# Reading a nanobody interface with a DUF1987 protein

A lone phenylalanine stands out at this site on a DUF1987 domain-containing protein from Bacteroidales. It sits on a strand beside a helix that mixes isoleucines with acidic side chains, and an aspartate-rich loop leads into that helix. The binder is a 119-residue nanobody.

Target sequence: MDTLKIEEKLDSPMVFADAQNGYFEIKGKSLPEDAVEFYTPLDKYVAEYIKNPQPKTVFNLKLEYLNTSSSKKILDIISHFEKLPSQGYEVELNWYHRDDDQDMIDEGIEFAHMTTLKVNFIAEQ

Starting nanobody: DVQLVESGGGLVQAGGSLRLSCAASGFTFSDAHMYWGRQAPGKGREWVSGILADTGFTAYASSVKGRFTISRDNAKNTLYLQMNNLKPEDTALYYCAKPRGKGSRGAYWGQGTQVTVSS

In silico complex, binder last:
């Protein structure tokens, strides 16, 4: 599978997906006008990836802000990985946050509650 | 007035345990998400742990996960932090916090309770 790259814009995040290395990243502000349309390429990429995943998958969530529609789509995408641990694959899901941003800490806690995957909370400087 | 009063700090040897308490008043405790934070000398405030009001779901900073346990007793308006396997780097002023709301940097917090971990 080729890498998926979406460039960061003012209201939509950078998206990077690399099936060969089992590496996924979303970074920036997620306020797309149509979250379904924006995230569909990543959703399809992940749906194909999980058919033959790497032994270890890393997904880094480096979000400065997200709206409700983005949160729902990201959770849908993450749900593809939920069966992998029971199949013997390692999934590392990292939520990056600033310690002075209580809204994003709250979003991360809610996100962790809505998935069966283990979520690591990583402080940014 | 929101009031948060921390207690249970002290001097403990590395590898030891402490249980912190935070008595809350001036708001409906059961409706509030609650946090523990800490501040080491010369450093900025660090988020340590949080607990959701509605579900009781808990989350931890990676530096304390597996060692610290947050809990709450809504009947007593009290927040707790059980700290096990303490390390010198855990030395800090510990305070509980009630976030002010979305988009706010501010939180209500108490004066804190000092935890000092000796090697």
């Amino acid at each position: 599978m080729d890498t998926l790259k979406i460039e960061e814009k003012l209201d939509s995040p950078m998206v990077f997906a690399d099936a060969q290395n089992g590496y996924f990243e979303i970074k920036g502000k997620s306020l797309p006008e149509d979250a379904v349309e924006f995230y569909t390429p990543l959703d399809k990429y992940v749906a194909e990836y999980i058919k033959n995943p790497q032994p270890k998958t890393v997904f880094n969530l480096k979000l400065e802000y997200l709206n409700t529609s983005s949160s729902k789509k990201i959770l849908d995408i993450i749900s593809h990985f939920e069966k992998l641990p029971s199949q013997g694959y390692e999934v590392e899901l990292n939520w990056y946050h600033r310690d002075d941003d209580q809204d994003m800490i709250d979003e991360g806690i809610e996100f962790a509650h809505m998935t069966t995957l283990k979520v690591n909370f990583i402080a940014e400087q | 007035d929101v009031q948060l009063v921390e207690s249970g700090g002290g001097l403990v040897q590395a590898g030891g345990s402490l249980r912190l308490s935070c008595a809350a008043s001036g708001f409906t405790f059961s409706d509030a998400h609650m946090y523990w934070g800490r501040q080491a000398p010369g450093k900025g405030r660090e988020w340590v742990s949080g607990i959701l009001a509605d579900t009781g779901f808990t989350a931890y900073a990676s530096s304390v996960k597996g060692r610290f346990t947050i809990s709450r007793d809504n009947a007593k308006n009290t927040l707790y932090l059980q700290m096990n396997n303490l390390k010198p780097e855990d030395t800090a002023l510990y305070y509980c916090a009630k976030p002010r709301g979305k988009g706010s940097r501010g939180a209500y917090w108490g004066q804190g309770t000092q935890v000092t971990v000796s090697s």

All structures and outcomes here are computed, so each verdict reflects a prediction rather than an experiment. Residues are numbered sequentially along each chain, without an antibody numbering scheme.

At the start, the binder's framework Trp47 and CDR2 residues Leu52, Phe57 and Ala59 gather around target Ile109. Each step tests one or two substitutions against the current lead, the best design so far.

## Step 1: Position 57

Problem: How would binding shift if the binder took on Phe57→Leu?

Solution: It would probably not shift, and the starting design stays the lead. In CDR2, Phe57 rests against target Ile109, Ala112 and His113, whereas leucine keeps only His113. Binder Thr55 also loses His113, but new contacts elsewhere with target Asp106 and Gln102 may compensate.

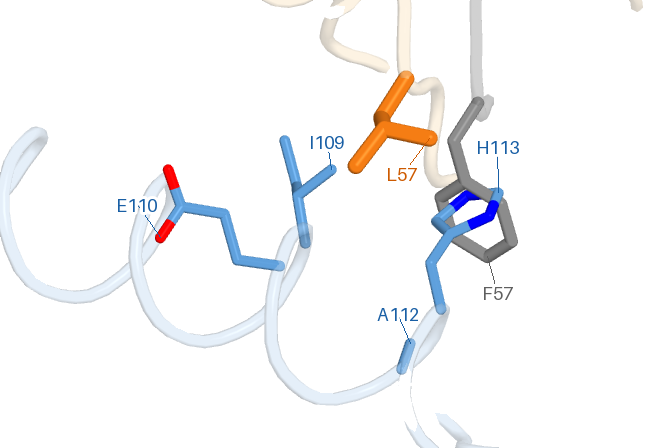
Phe57→Leu, with the old side chain in gray, the new one in orange, and target Ile109, Glu110, Ala112 and His113 in blue. These views use one predicted model apiece and draw its polar contacts as dashes; only those that persist from model to model count as bonds in the text.

## Step 2: Position 105

Problem: Arg105→Lys: keep or toss?

Solution: Keep; predicted binding improves, making this the current lead. In CDR3, arginine only grazes target Asp100, while lysine forms a salt bridge with neighbouring Asp101. Both are positive, so the difference probably lies in how the shorter lysine fits against the acidic loop.

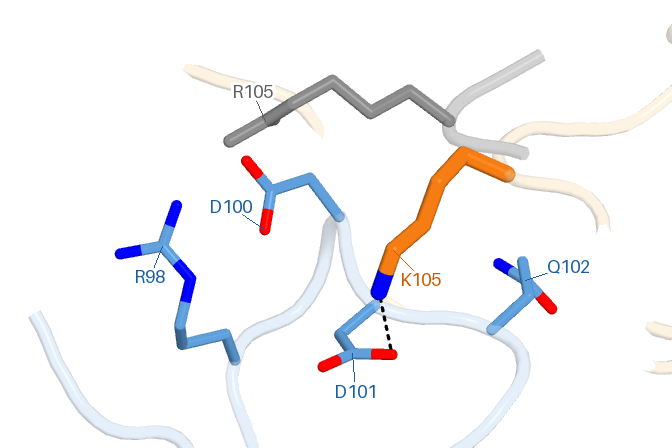
Arg105→Lys beside target Asp100, Asp101 and Gln102.

## Step 3: Positions 35 and 99

Problem: Is Tyr35→Leu with Pro99→Arg best labelled gain, loss or neutral?

Solution: A predicted gain, and both substitutions carry forward. In CDR1, leucine keeps tyrosine's contact with target Gln102 but gives up its hydrogen bond to Asp106. In CDR3, proline hardly reaches target Asp106, whereas arginine lies along Gln102 and Asp106 and forms salt bridges with Asp103 and Asp106. Binder Lys105 adds a backbone hydrogen bond with target Gln102. Charge pairing is a plausible cause, though this step cannot divide the credit.

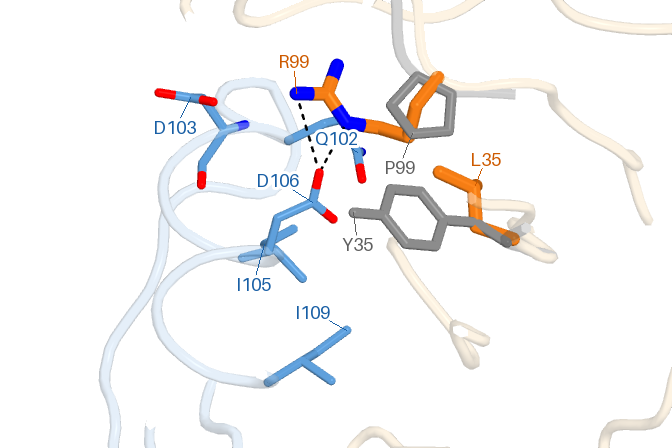
Tyr35→Leu and Pro99→Arg with target Gln102, Asp103 and Asp106.

## Step 4: Position 59

Problem: What's the verdict on Ala59→Phe?

Solution: Unfavourable, with far weaker predicted binding. The binder's alanine nestles against target Ile109 and Phe121, and the variant cannot be placed reliably. Although the patch is hydrophobic, it probably lacks room for another ring.

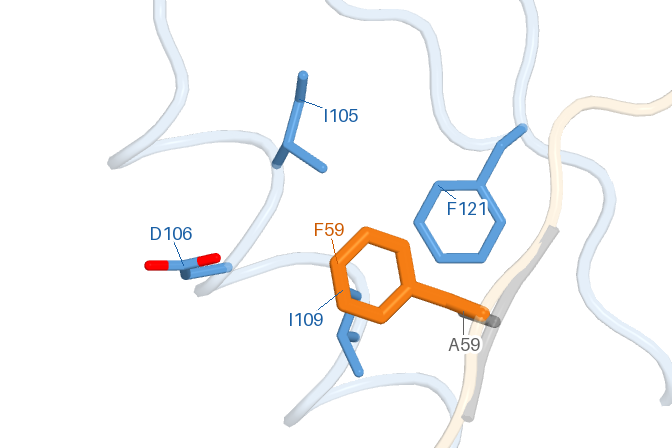
Ala59→Phe laid onto the earlier pose, near target Ile105, Ile109 and Phe121.

## Step 5: Positions 103 and 105

Problem: Gain, loss or no change from Gly103→Asn with Lys105→Tyr?

Solution: A large predicted loss. In the current lead, the Gly103 backbone hydrogen-bonds to target Asp103, while Lys105 pairs with target Asp101 and bonds to Gln102 through the backbone. The variant has no dependable pose. Lost charge, an altered loop shape or both could be responsible.

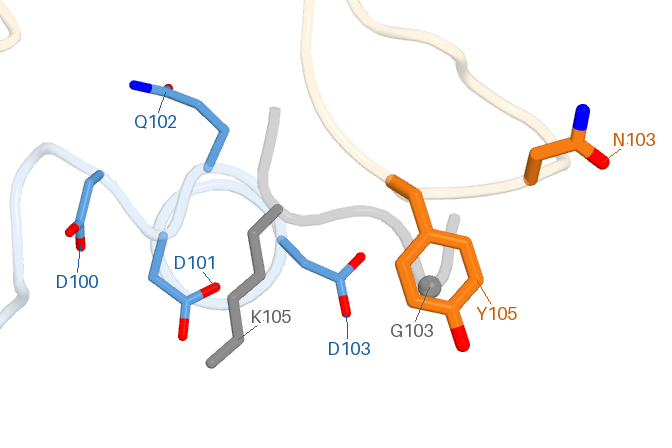
Gly103→Asn and Lys105→Tyr laid onto the earlier pose, near target Asp101, Gln102 and Asp103.

## Step 6: Position 105

Problem: How would binding respond to Lys105→Ser?

Solution: It would likely weaken, so lysine stays. Serine makes no lasting contact, giving up the salt bridge to target Asp101 and the backbone bond with Gln102. Binder Gly103 also loses its bond to target Asp103, which suggests that lysine helps position this stretch of CDR3.

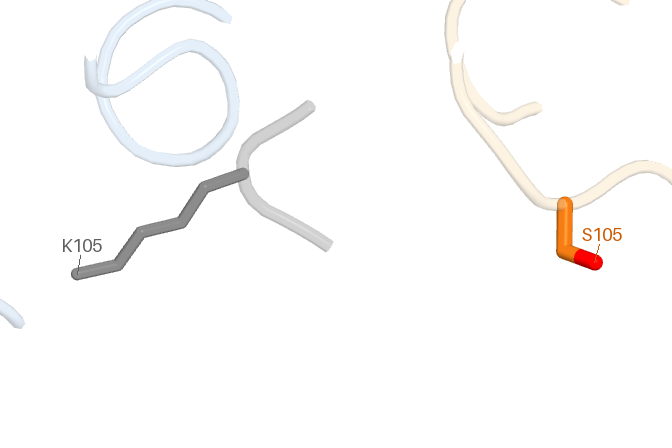
Lys105→Ser, with the old binder laid onto the new pose and no target residue close enough to draw.

## Step 7: Position 103

Problem: Gly103→Arg: keep or toss?

Solution: Toss; modelled binding worsens. Glycine's backbone bond to target Asp103 disappears, and arginine finds no stable partner. Binder Lys105 also loses its salt bridge and backbone bond to the target. Glycine may allow a loop shape that matters more than an extra positive charge.

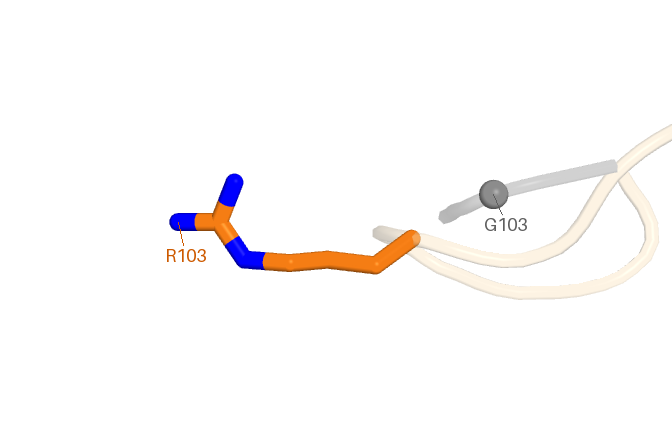
Gly103→Arg, with the old binder laid onto the new pose and no target residue within drawing range.

## Step 8: Position 102

Problem: Which label suits Lys102→Tyr: gain, loss or neutral?

Solution: Loss, and a large one in the prediction. Binder Lys102 only brushes target Asp103 and Glu107, yet the tyrosine variant finds no convincing placement. Such light contacts hardly explain the drop, though attraction between lysine and these acids may contribute.

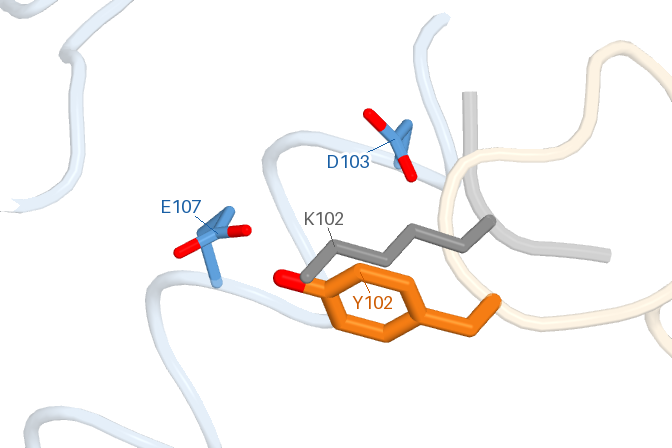
Lys102→Tyr laid onto the earlier pose, near target Asp103 and Glu107.

## Step 9: Positions 52 and 99

Problem: What's the verdict on Leu52→Arg with Arg99→Gly?

Solution: Unfavourable, with much weaker binding expected. In the current lead, Leu52 leans on target Ile109 and Glu110, and Arg99 bridges target Asp103 and Asp106. The variant's pose is uncertain. It puts charge beside a hydrophobic residue and removes charge from an acidic patch, and either could hurt.

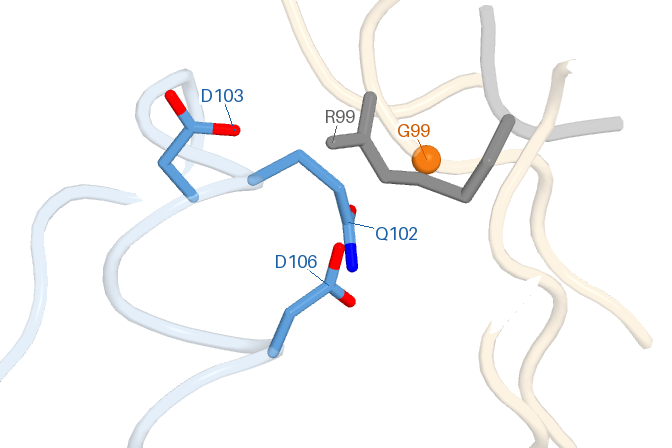
The Arg99→Gly substitution with target Gln102, Asp103 and Asp106.

## Step 10: Position 100

Problem: Gain, loss or no change from Arg100→Leu?

Solution: A predicted gain, and this becomes the current lead. Neither side chain at this CDR3 position touches the target consistently, and binder Lys105 even loses its salt bridge to target Asp101. The contacts do not explain the improvement.

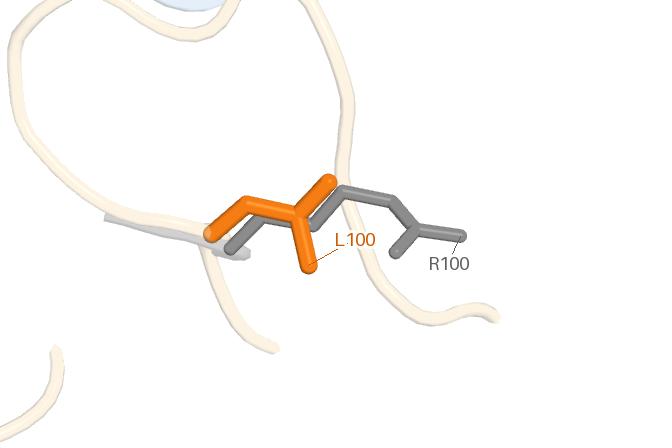
Arg100→Leu, with no target residue near enough to show.

## Step 11: Positions 59 and 103

Problem: How would binding shift with Ala59→Val and Gly103→Asn together?

Solution: It would likely weaken sharply, and no reliable pose emerges. Valine adds a branch where alanine fits against target Ile109 and Phe121. Asparagine replaces the glycine whose backbone bonds to target Asp103. Crowding and loop distortion are both plausible, but neither substitution is tested alone.

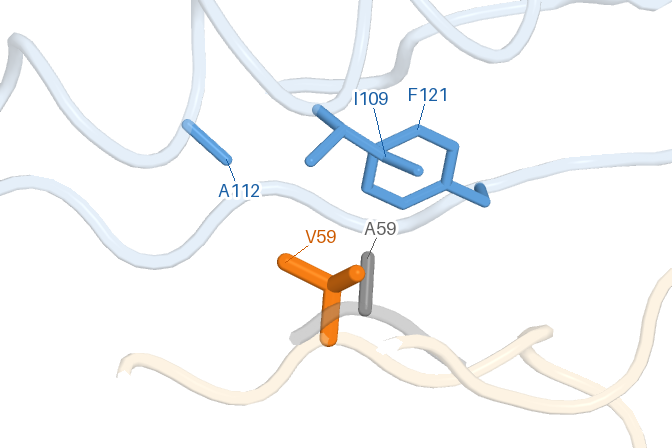
The Ala59→Val substitution with target Ile109, Ala112 and Phe121.

## Step 12: Position 99

Problem: Arg99→Tyr: keep or toss?

Solution: Toss; predicted binding is far worse, with no trustworthy placement. Tyrosine cannot reproduce arginine's salt bridges to target Asp103 and Asp106. Its rigid ring may also fit poorly where the flexible arginine runs along target Gln102.

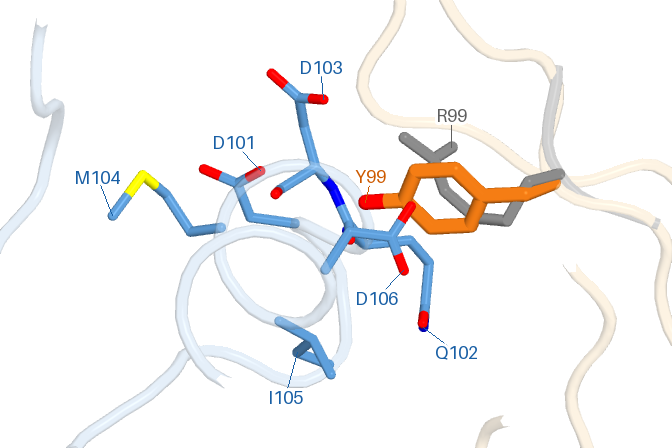
Arg99→Tyr laid onto the earlier pose, near target Gln102, Asp103 and Asp106.

## Step 13: Position 99

Problem: Does Arg99→Pro count as gain, loss or neutral?

Solution: A predicted loss, though milder than with tyrosine. Proline merely skims target Gln102 and Asp106, the salt bridges vanish, and binder Ser62 loses its backbone bond with target Phe121. Because binder Leu35 stays in place, this reversal shows that the arginine from step 3 has value of its own.

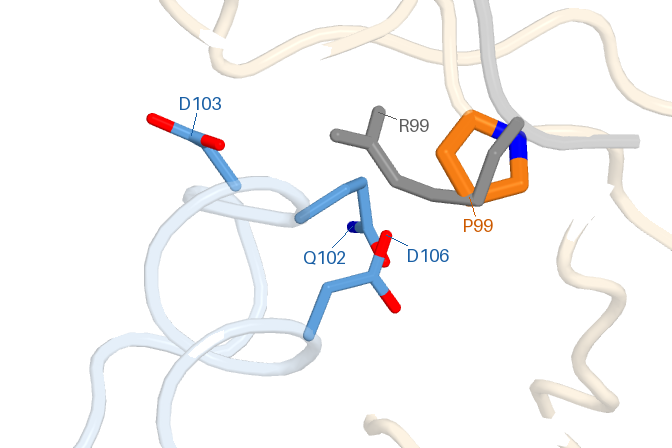
Arg99→Pro with target Gln102, Asp103 and Asp106.

## Step 14: Positions 99 and 104

Problem: What's the verdict on Arg99→Tyr with Ser104→Arg?

Solution: Strongly unfavourable for predicted binding, and the pose is unresolved. Binder Ser104 sits at the edge of target Asp103, so an arginine there might seem able to replace the charge lost at 99. It does not rescue the tyrosine variant, which suggests that the location of the charge matters.

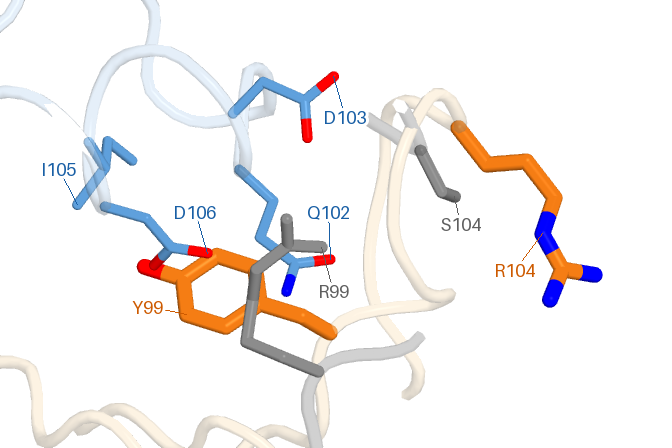
Arg99→Tyr and Ser104→Arg with target Gln102, Asp103, Ile105 and Asp106.

## Step 15: Position 50

Problem: Gain, loss or no change from Gly50→Glu?

Solution: A large computed loss. This CDR2 glycine scarcely meets target Ile109. Glutamate reaches it but brings a negative charge close to target Asp106. Binder Arg99 loses its bridge to target Asp103, and binder Leu35 and Trp47 lose touch with target Gln102 and His97, respectively. Repulsion and added bulk probably outweigh the new packing.

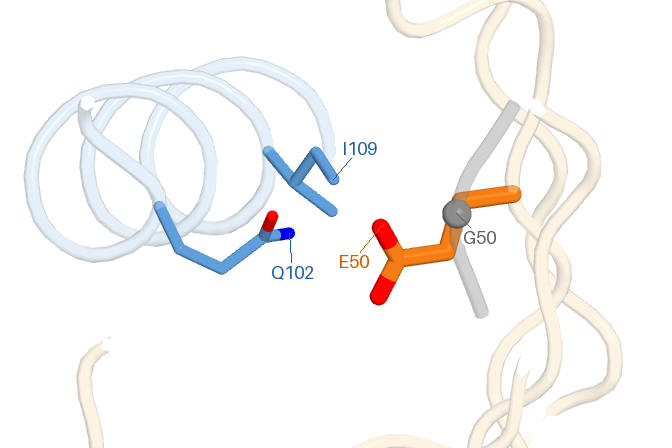
Gly50→Glu with target Gln102 and Ile109.

## Step 16: Position 54

Problem: How would binding change if the binder took on Asp54→Asn?

Solution: It would probably stay about the same, so the current lead stands. The CDR2 aspartate has no persistent target contact, and asparagine only grazes target Glu110. This position seems too peripheral for the removal of its charge to matter.

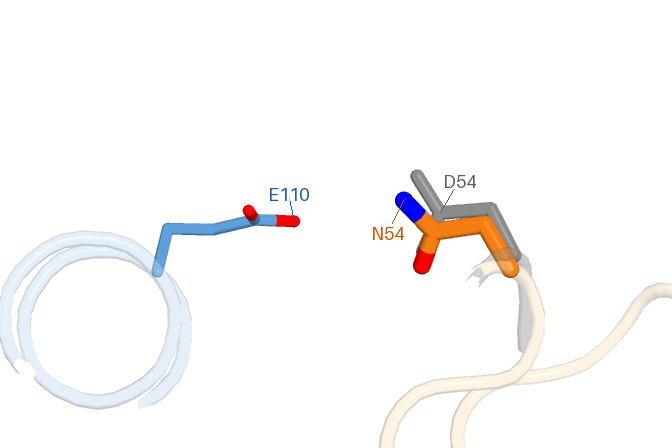
Asp54→Asn beside target Glu110.

## Step 17: Positions 99 and 105

Problem: Arg99→Asn with Lys105→Asn: keep or toss?

Solution: Toss; expected binding falls steeply, and the variant has no well-defined pose. In the current lead, Arg99 pairs with target Asp103 and Asp106, while Lys105 lies against target Asp101. Short, neutral asparagines probably lack both the reach and the charge, consistent with steps 6 and 13.

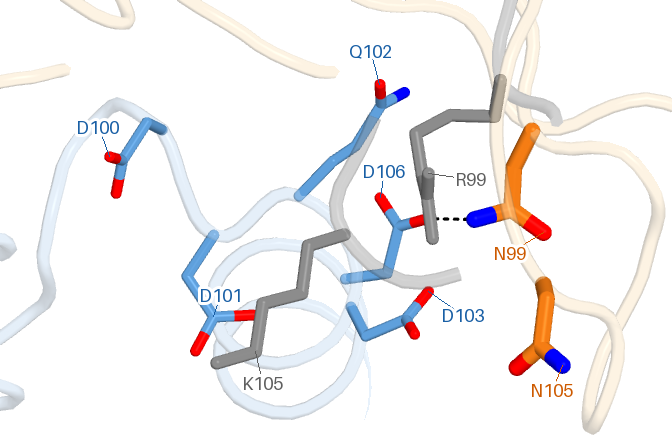
Arg99→Asn and Lys105→Asn with target Asp101, Gln102, Asp103 and Asp106.

## Step 18: Positions 35 and 50

Problem: Is Leu35→Val with Gly50→Ser a gain, a loss or neutral?

Solution: A predicted loss, so neither is kept. The shorter valine retains only a trace of leucine's contact with target Gln102. Serine, like glycine, just brushes target Ile109, and adds a faint touch on Gln102. Binder Trp47 loses target His97. Looser packing may be the cause, but the two effects cannot be separated.

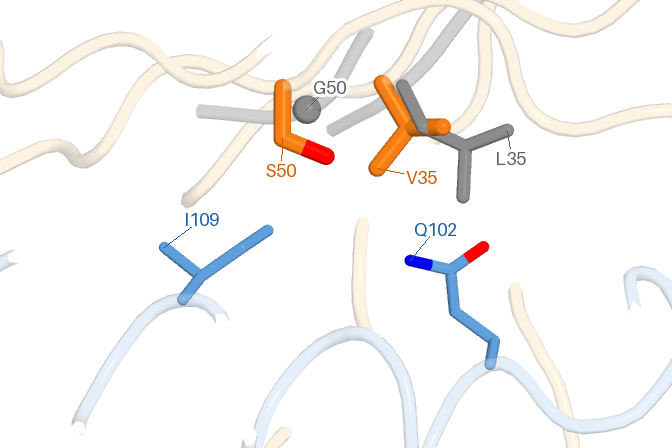
Leu35→Val and Gly50→Ser with target Gln102 and Ile109.

## What this target wants from a binder

The best design overall is the lead from step 10, carrying Tyr35→Leu, Pro99→Arg, Arg100→Leu and Arg105→Lys. Its predicted binding is far better than that of the start, and its interface is modelled with confidence.

Final nanobody: DVQLVESGGGLVQAGGSLRLSCAASGFTFSDAHMLWGRQAPGKGREWVSGILADTGFTAYASSVKGRFTISRDNAKNTLYLQMNNLKPEDTALYYCAKRLGKGSKGAYWGQGTQVTVSS

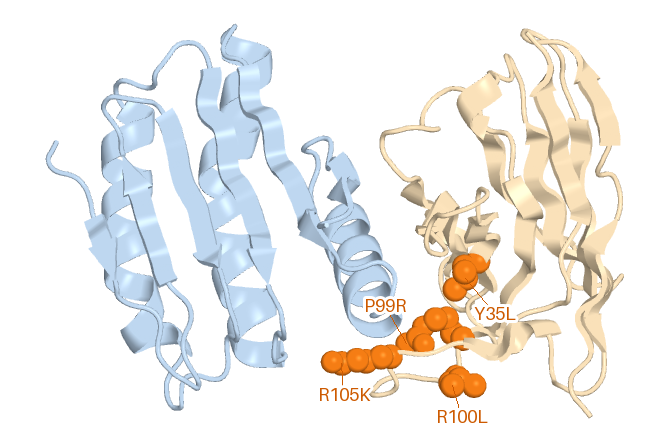
The final complex, with the target in pale blue, the binder in pale orange and the side chains that differ from the start as orange spheres.

The predictions favour well-placed positive side chains in CDR3. In the final model, binder Arg99 bridges target Asp103 and Asp106, binder Lys102 pairs with target Glu107, and binder Lys105 rests on target Asp101 while bonding to the Gln102 backbone. More charge is not automatically better: glycine outranks arginine at binder position 103, as does leucine at 100.

Nonpolar packing carries the other part of the interface. Binder Trp47, Leu52, Phe57 and Ala59 surround target Ile109, with Trp47 and Ala59 also meeting target Phe121, whose backbone bonds to binder Ser62. Binder Leu35 covers target Gln102. There is some freedom nearby, since the binder tolerates leucine at 57 and asparagine at 54.

The predictions also favour keeping binder positions 50, 59 and 103 small. They argue against an acid near target Asp106, a ring at binder position 59, and neutral replacements for binder Arg99, Lys102 or Lys105.